Engineer: The target is a halobacterial output domain-containing protein: MSSENGDVYIMQDEDDEEWVSPTPARDAVVDALTEATDVEADAVEALDAYLDPADLRALLDGERADPLTFTVEGHEVTIDGEGEIQVA

The starting nanobody is: QVQLQESGGGLVQAGGSLRLSCAASGRTSITGSMGWFRQAPGKEREFVAAIRWSDGRTNYADSVKGRFTISRDNAKNTVYLQMNSLKPEDTAVYYCAARRDSRSRLTLVYWGQGTQVTVSS

Here is the predicted structure of the unmutated complex.
Amino acid sequence: MSSENGDVYIMQDEDDEEWVSPTPARDAVVDALTEATDVEADAVEALDAYLDPADLRALLDGERADPLTFTVEGHEVTIDGEGEIQVA
Amino acid sequence: QVQLQESGGGLVQAGGSLRLSCAASGRTSITGSMGWFRQAPGKEREFVAAIRWSDGRTNYADSVKGRFTISRDNAKNTVYLQMNSLKPEDTAVYYCAARRDSRSRLTLVYWGQGTQVTVSS
């Protein structure tokens, strides 16, 4: 049982569904990478290998203004305070 | 910055009823919707019901439609789950969840610590 509040999850907001099953934030990063690059999903580590989960929570909770930038398999990934993911 | 506290769980016989409560505190003005998930031993956490804060729209998992009702009290920042016609397969830890009003790919989901519901035959 998880005891932590504020776990970061993907939420897909469909027109007819308020909630989709929350999934770990890694899955959103994997989706962005595989859409933009030739990186394979299984090459992506757990997210805490690339960033401090507390920083991501602070960003999405509005406590941190600066986007988070980190490198995955040679590609620069940026997450902003609105939860958007960019891959370079 | 949002804390969730569940209450109302317990042991009940099949066919019985329970009412769960989840009180939200902290920075609750950013909450877009609240809901309930459940997790039985050895299974993944699954969606049960949710209510959108702005207009009160509700969604339910098929397995609970007609038996469970989610409702809210805006003044108390509290959501309720009325569970009727309970079955042994409803046995699980029930988690309250809250999320921001956001359409972005990533958003925070705040979770309660869970409350046990056990339905005996």
């Amino acid at each position: 049982m998880s005891s932590e509040n504020g776990d970061v999850y993907i939420m897909q907001d469909e027109d007819d569904e308020e909630w989709v099953s929350p999934t770990p934030a890694r899955d959103a990063v994997v989706d962005a990478l595989t859409e933009a690059t030739d990186v394979e999903a299984d090459a992506v580590e757990a997210l805490d290998a690339y960033l401090d989960p507390a920083d991501l929570r602070a960003l999405l909770d509005g406590e941190r203004a600066d986007p988070l930038t980190f490198t995955v398999e040679g590609h620069e990934v940026t997450i902003d305070g609105e939860g958007e993911i960019q891959v370079a | 910055q949002v804390q969730l506290q569940e209450s109302g769980g317990g042991l009940v016989q099949a066919g019985g009823s329970l009412r769960l409560s989840c009180a939200a505190s902290g920075r609750t003005s950013i909450t877009g919707s609240m809901g309930w998930f459940r997790q039985a031993p050895g299974k993944e956490r699954e969606f049960v019901a949710a209510i959108r804060w702005s207009d009160g729209r509700t969604n339910y998992a098929d397995s609970v439609k007609g038996r469970f009702t989610i409702s809210r009290d805006n003044a108390k920042n509290t959501v309720y789950l009325q569970m009727n016609s309970l079955k042994p397969e409803d046995t699980a830890v029930y988690y309250c969840a809250a999320r921001r009003d956001s359409r972005s790919r990533l958003t925070l989901v705040y979770w309660g610590q869970g409350t046990q519901v056990t339905v005996s035959s």

Analyst: All structures and binding effects here are computed rather than measured.

Engineer: Numbering sequentially along each chain, is binding worse or better with the binder's Ser104 to Gly, in CDR3?

Analyst: Better, as predicted, so this becomes the parent sequence. Serine hydrogen-bonds to the backbone of target Glu82. Glycine makes a backbone-to-backbone bond there, and binder Arg105 gains one with target Gly83. Glycine's flexibility may help the loop settle, although binder Arg99 loses its salt bridge to target Asp13.

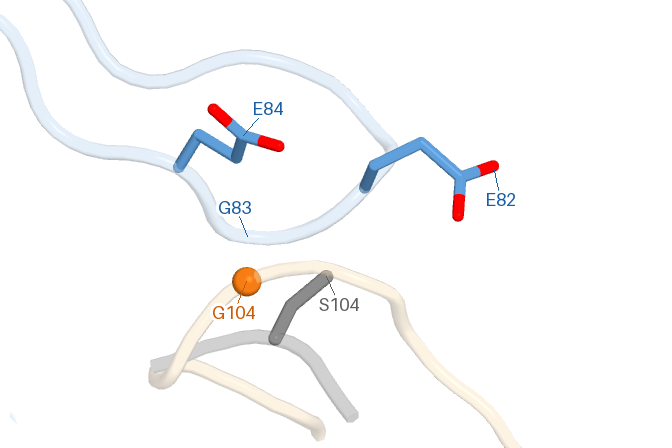
Ser104 to Gly, old side chain gray and new orange, with target Glu82, Gly83 and Glu84 in blue. Throughout, dashed lines are the polar contacts of just the one model drawn; the text follows the consensus of the predictions, so the two can differ.

Engineer: Is the effect of Ser102 to Glu with Tyr110 to Trp, both in CDR3, positive, negative or null?

Analyst: Negative for predicted affinity. Glu102 sits near target Asp13, where like charges may repel, and Trp110 loses tyrosine's hydrogen bond to target Asp61. Either could be responsible.

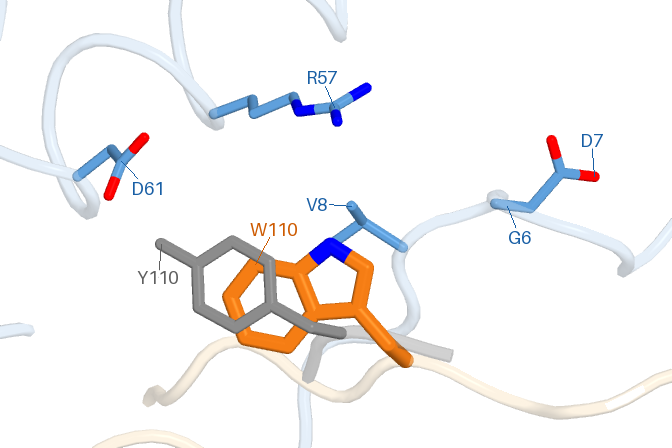
Tyr110 to Trp, with target Gly6, Arg57 and Asp61.

Engineer: Does Thr107 to Ala, in CDR3, reduce binding?

Analyst: No, predicted binding roughly holds, and the parent sequence stays. Threonine rests against target Met11 while alanine only grazes it, suggesting that this packing contributes little.

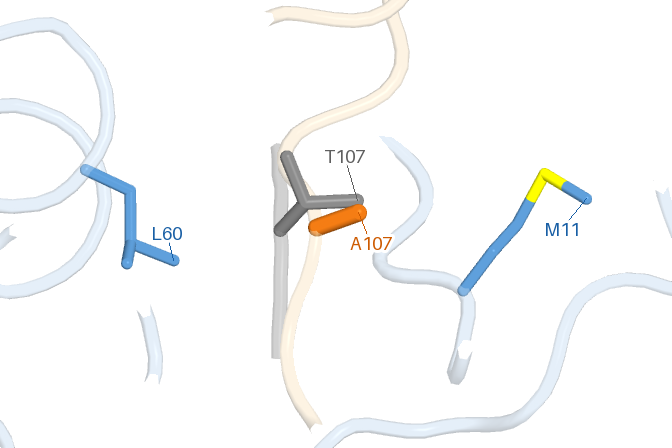
Thr107 to Ala, with target Met11 and Leu60.

Engineer: Could Leu106 to Arg with Leu108 to Thr, in CDR3, boost affinity?

Analyst: No, predicted binding falls sharply. Leu106 normally nestles among target Ala25, Ala28, Ile79 and Gly83, while Leu108 meets target Val8, Arg57 and Asp61. This candidate cannot be placed reliably. Burying charge in a hydrophobic pocket is a plausible cause, though threonine may contribute.

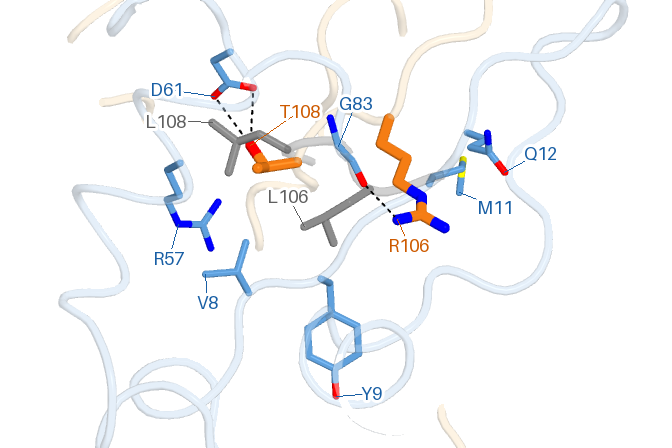
Leu106 to Arg and Leu108 to Thr, with target Val8, Arg57, Asp61 and Gly83.

Engineer: Is binding worse or better with Ser33 to Val in CDR1, Asn59 to Asp in CDR2 and Leu108 to Glu?

Analyst: Worse, by prediction. Position 33 still touches target Trp19, and 59 remains peripheral. Glu108 gives up leucine's contact with target Val8 and lies near the like-charged Asp61, making it the likeliest cause.

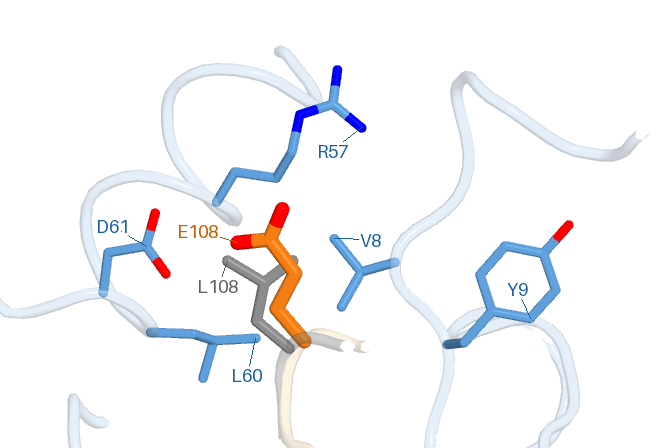
Leu108 to Glu, with target Val8, Arg57 and Asp61.

Engineer: What is the effect of the binder's Arg57 to His in CDR2, with Gly104 to Arg and Thr107 to Trp?

Analyst: Negative for computed affinity. His57 has no stable contact. Trp107 adds contact with target Asp13, and Arg104 bonds to the backbones of target Leu60 and Gly81. However, the loop's backbone bonds to target Glu82 and Gly83 disappear, which may outweigh those gains.

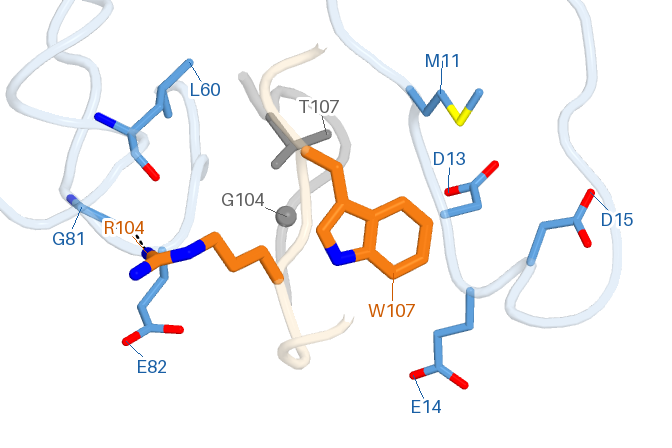
Thr107 to Trp and Gly104 to Arg, with target Met11, Asp13, Leu60 and Glu82.

Engineer: Do Asn59 to Met, Ser102 to His and Leu106 to Trp reduce binding?

Analyst: Yes, they are predicted to. Met59 reaches target Glu17, while His102 finds no steady partner. Trp106 spreads onto target Ile10 and Leu60, but the binder shifts, and positions 104 and 105 lose their original backbone bonds. Tryptophan may be too bulky for leucine's pocket.

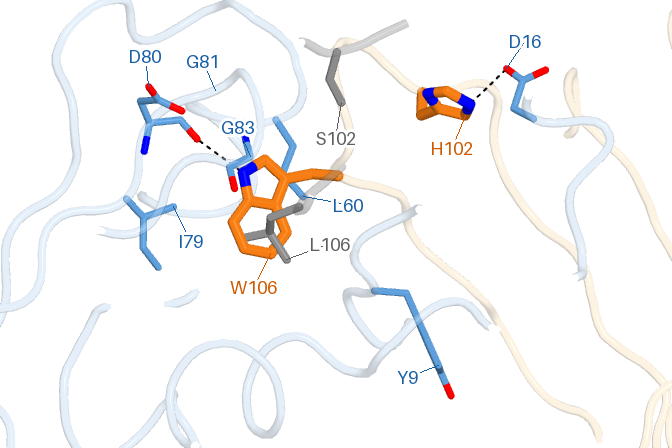
Leu106 to Trp and Ser102 to His, with target Leu60, Ile79, Asp80 and Gly83.

Engineer: Could the binder's Arg57 to Ser with Ser102 to Thr boost affinity?

Analyst: Yes, a gain is predicted, and both enter the parent sequence. Position 57 loses only a glancing contact with target Glu17. Thr102 leans on target Glu82, which serine merely brushed, and its backbone bonds to target Gln12. That suggests threonine helps, though neither mutation is tested alone.

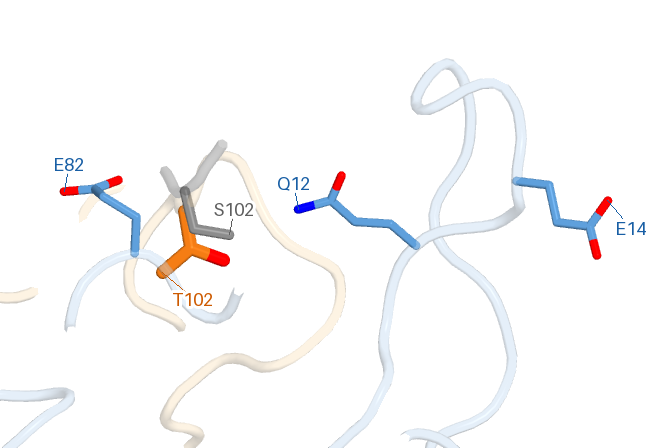
Ser102 to Thr, with target Gln12, Glu14 and Glu82.

Engineer: Is binding worse or better with Ala50 to Val in CDR2 and Leu106 to Lys?

Analyst: Far worse in the prediction, with no dependable binding arrangement. In the parent sequence, Ala50 touches target Trp19 and Leu106 fills the hydrophobic pocket. As with arginine, I suspect the charge at 106.

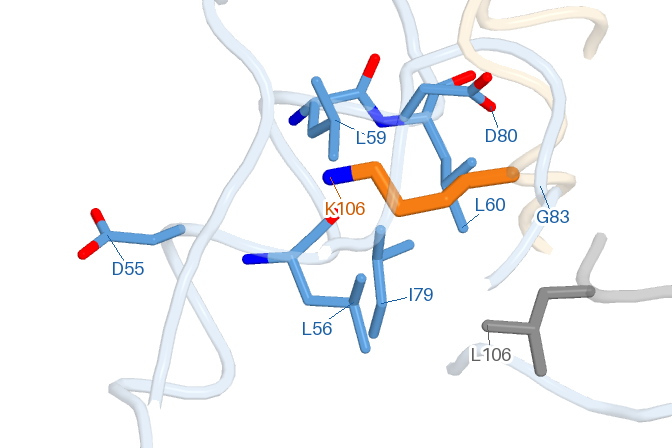
Leu106 to Lys laid onto the earlier design's pose, with target Leu59, Leu60, Ile79 and Gly83.

Engineer: Is the effect of Arg103 to Lys with Leu106 to Tyr, in CDR3, positive, negative or null?

Analyst: Negative, as modelled. Lys103 keeps the charge but loses arginine's salt bridges to target Glu82 and Glu84. Tyr106 loses contact with target Val8, Ala25, Ile79 and Ile85, and the binder shifts. Both losses could matter.

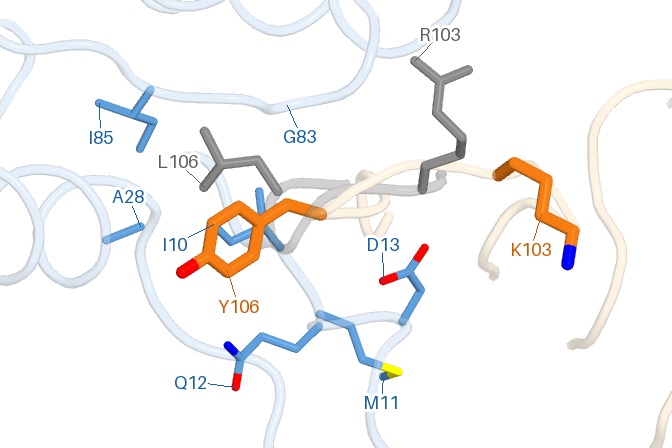
Leu106 to Tyr and Arg103 to Lys, with target Ile10, Gln12, Ala28 and Gly83.

Engineer: Do Arg105 to Ile and Thr107 to Ala, in CDR3, reduce binding?

Analyst: No, computed binding stays about level, so neither is adopted here. Ile105 loses arginine's salt bridge to target Asp31 but still touches Ile10. The backbone bonds from these positions to target Gly83 and Tyr9 survive, which may explain the tolerance.

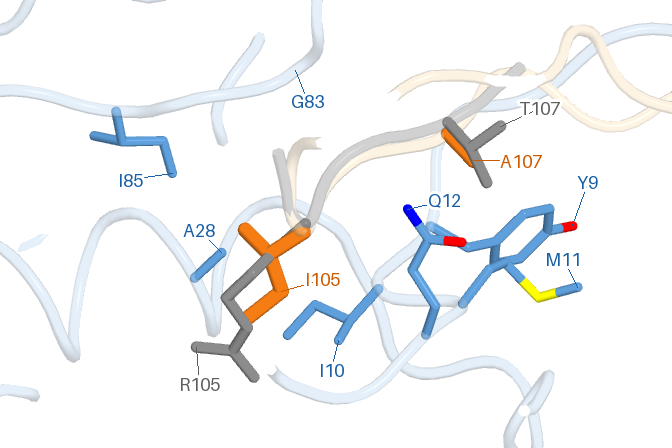
Arg105 to Ile and Thr107 to Ala, with target Tyr9, Ile10, Met11 and Gly83.

Engineer: Could Leu106 to Ile alone boost affinity?

Analyst: No, it is expected to weaken binding. Isoleucine touches the same pocket residues and keeps the backbone bond to target Gly83, so the contacts don't explain this. Perhaps branching nearer the backbone fits less comfortably.

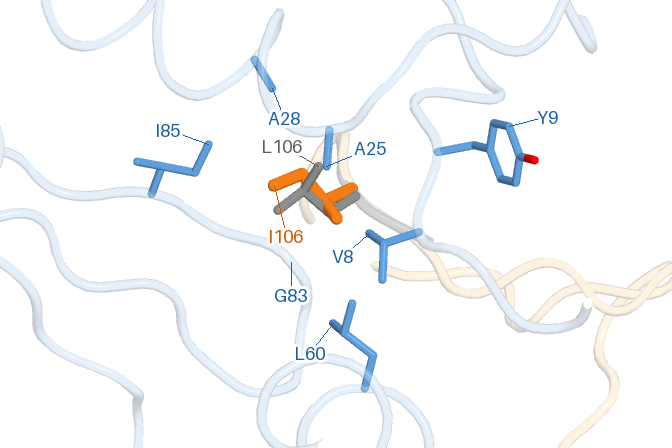
Leu106 to Ile, with target Val8, Ala25, Ala28 and Ile85.

Engineer: Is binding worse or better with Ala50 to Arg, Arg105 to Ile and Thr107 to Ala?

Analyst: Predicted binding is better, and all three join the parent sequence. The latter two were about neutral together, which points to Arg50 in this combination. Like alanine, it lies against target Trp19, so its contacts offer no clear explanation. Its charge may suit the nearby acidic stretch. Elsewhere, binder Trp111 gains a hydrogen bond to target Tyr9.

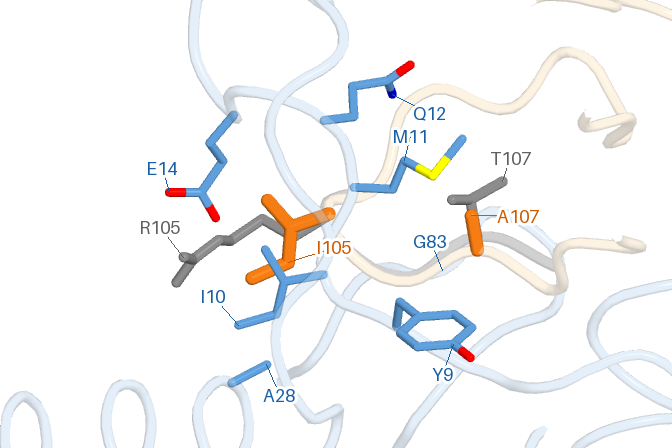
Arg105 to Ile and Thr107 to Ala, with target Tyr9, Ile10, Glu14 and Gly83.

Engineer: What effect do Gly104 to Ser, Ile105 to Leu and Val109 to Met, all in CDR3, have on affinity?

Analyst: A strongly negative one is predicted, with no reliable placement. The original residues make backbone bonds to target Glu82, Gly83 and Asp7, respectively, and Val109 sits against target Tyr9 and Met11. Serine reverses an earlier gain, and the other mutations may further disturb this pairing.

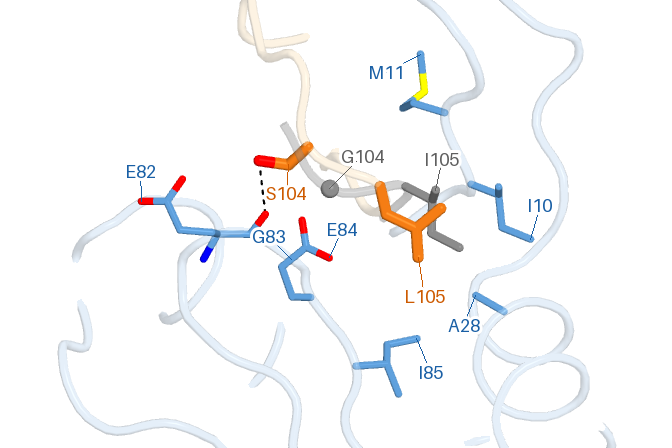
Ile105 to Leu and Gly104 to Ser, with target Ile10, Glu82 and Gly83.

Engineer: Does Arg50 to Ser, with Arg100 to Gln and Tyr110 to Leu in CDR3, reduce binding?

Analyst: Yes, modelled binding drops greatly. Ser50 still touches target Trp19 but carries no charge. Gln100 loses arginine's bonds to the backbones of target Leu60 and Gly81, and Leu110 loses tyrosine's packing on target Glu4, Asn5 and Gly6. Removing positive charge probably hurts against so acidic a target, but the contributions can't be separated.

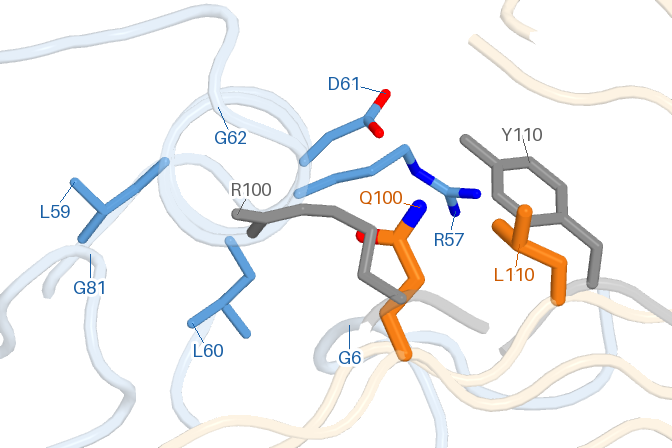
Arg100 to Gln and Tyr110 to Leu, with target Gly6, Leu60, Asp61 and Gly81.

Engineer: Could Asp55 to Gly in CDR2 with Arg99 to Lys in CDR3 boost affinity?

Analyst: Yes, predicted binding improves, and both are kept. Lys99 retains arginine's contacts with target Met11, Gln12 and Trp19 and adds a salt bridge to Asp16, as does binder Arg52. Position 55 has no stable contact either way, though removing its negative charge could also help.

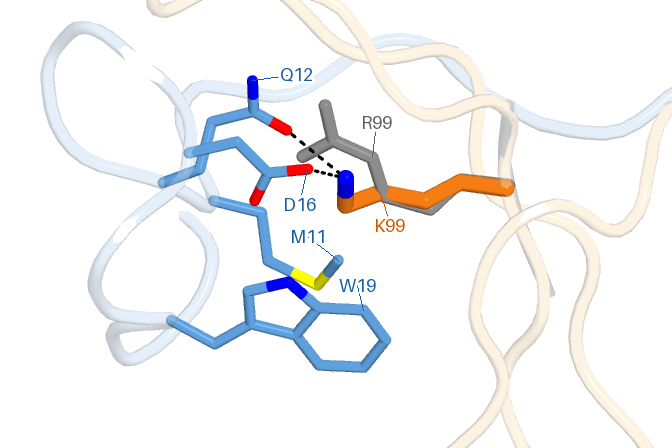
Arg99 to Lys, with target Met11, Gln12, Asp16 and Trp19.

Engineer: Which candidate is best overall?

Analyst: That one, predicted to bind far better than the start. It carries Arg50, Gly55, Ser57, Lys99, Thr102, Gly104, Ile105 and Ala107: QVQLQESGGGLVQAGGSLRLSCAASGRTSITGSMGWFRQAPGKEREFVARIRWSGGSTNYADSVKGRFTISRDNAKNTVYLQMNSLKPEDTAVYYCAAKRDTRGILALVYWGQGTQVTVSS

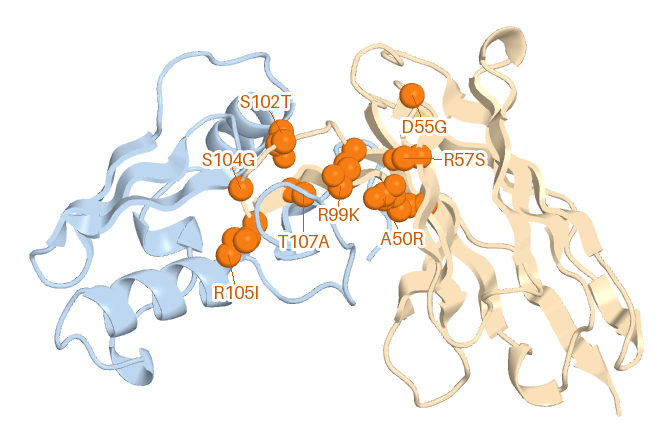
The final complex, target pale blue and binder pale orange, with side chains that differ from the start as orange spheres.

Engineer: What does this target want from a binder?

Analyst: The predictions favor a CDR3 whose backbone pairs with target Asp7, Tyr9, Glu82 and Gly83, with glycine at binder position 104 and leucine at 106 filling the hydrophobic pocket. The best candidate keeps nonpolar Leu108 and Val109 and aromatic Tyr110, while framework Phe37, Phe47 and Trp111 cover the target's Tyr9, Trp19 and Pro22 patch. Positions 105 and 107 tolerate isoleucine and alanine.

Around that core, they favor positive side chains facing this acidic target, namely binder Arg50, Arg52, Lys99, Arg100 and Arg103, with neutral threonine at 102. They disfavor acids at 102 or 108, larger residues at 104, and charged or aromatic residues at 106, where even isoleucine falls short. Most of these preferences come from combined mutations, so Gly104 and Leu106 have the most direct support.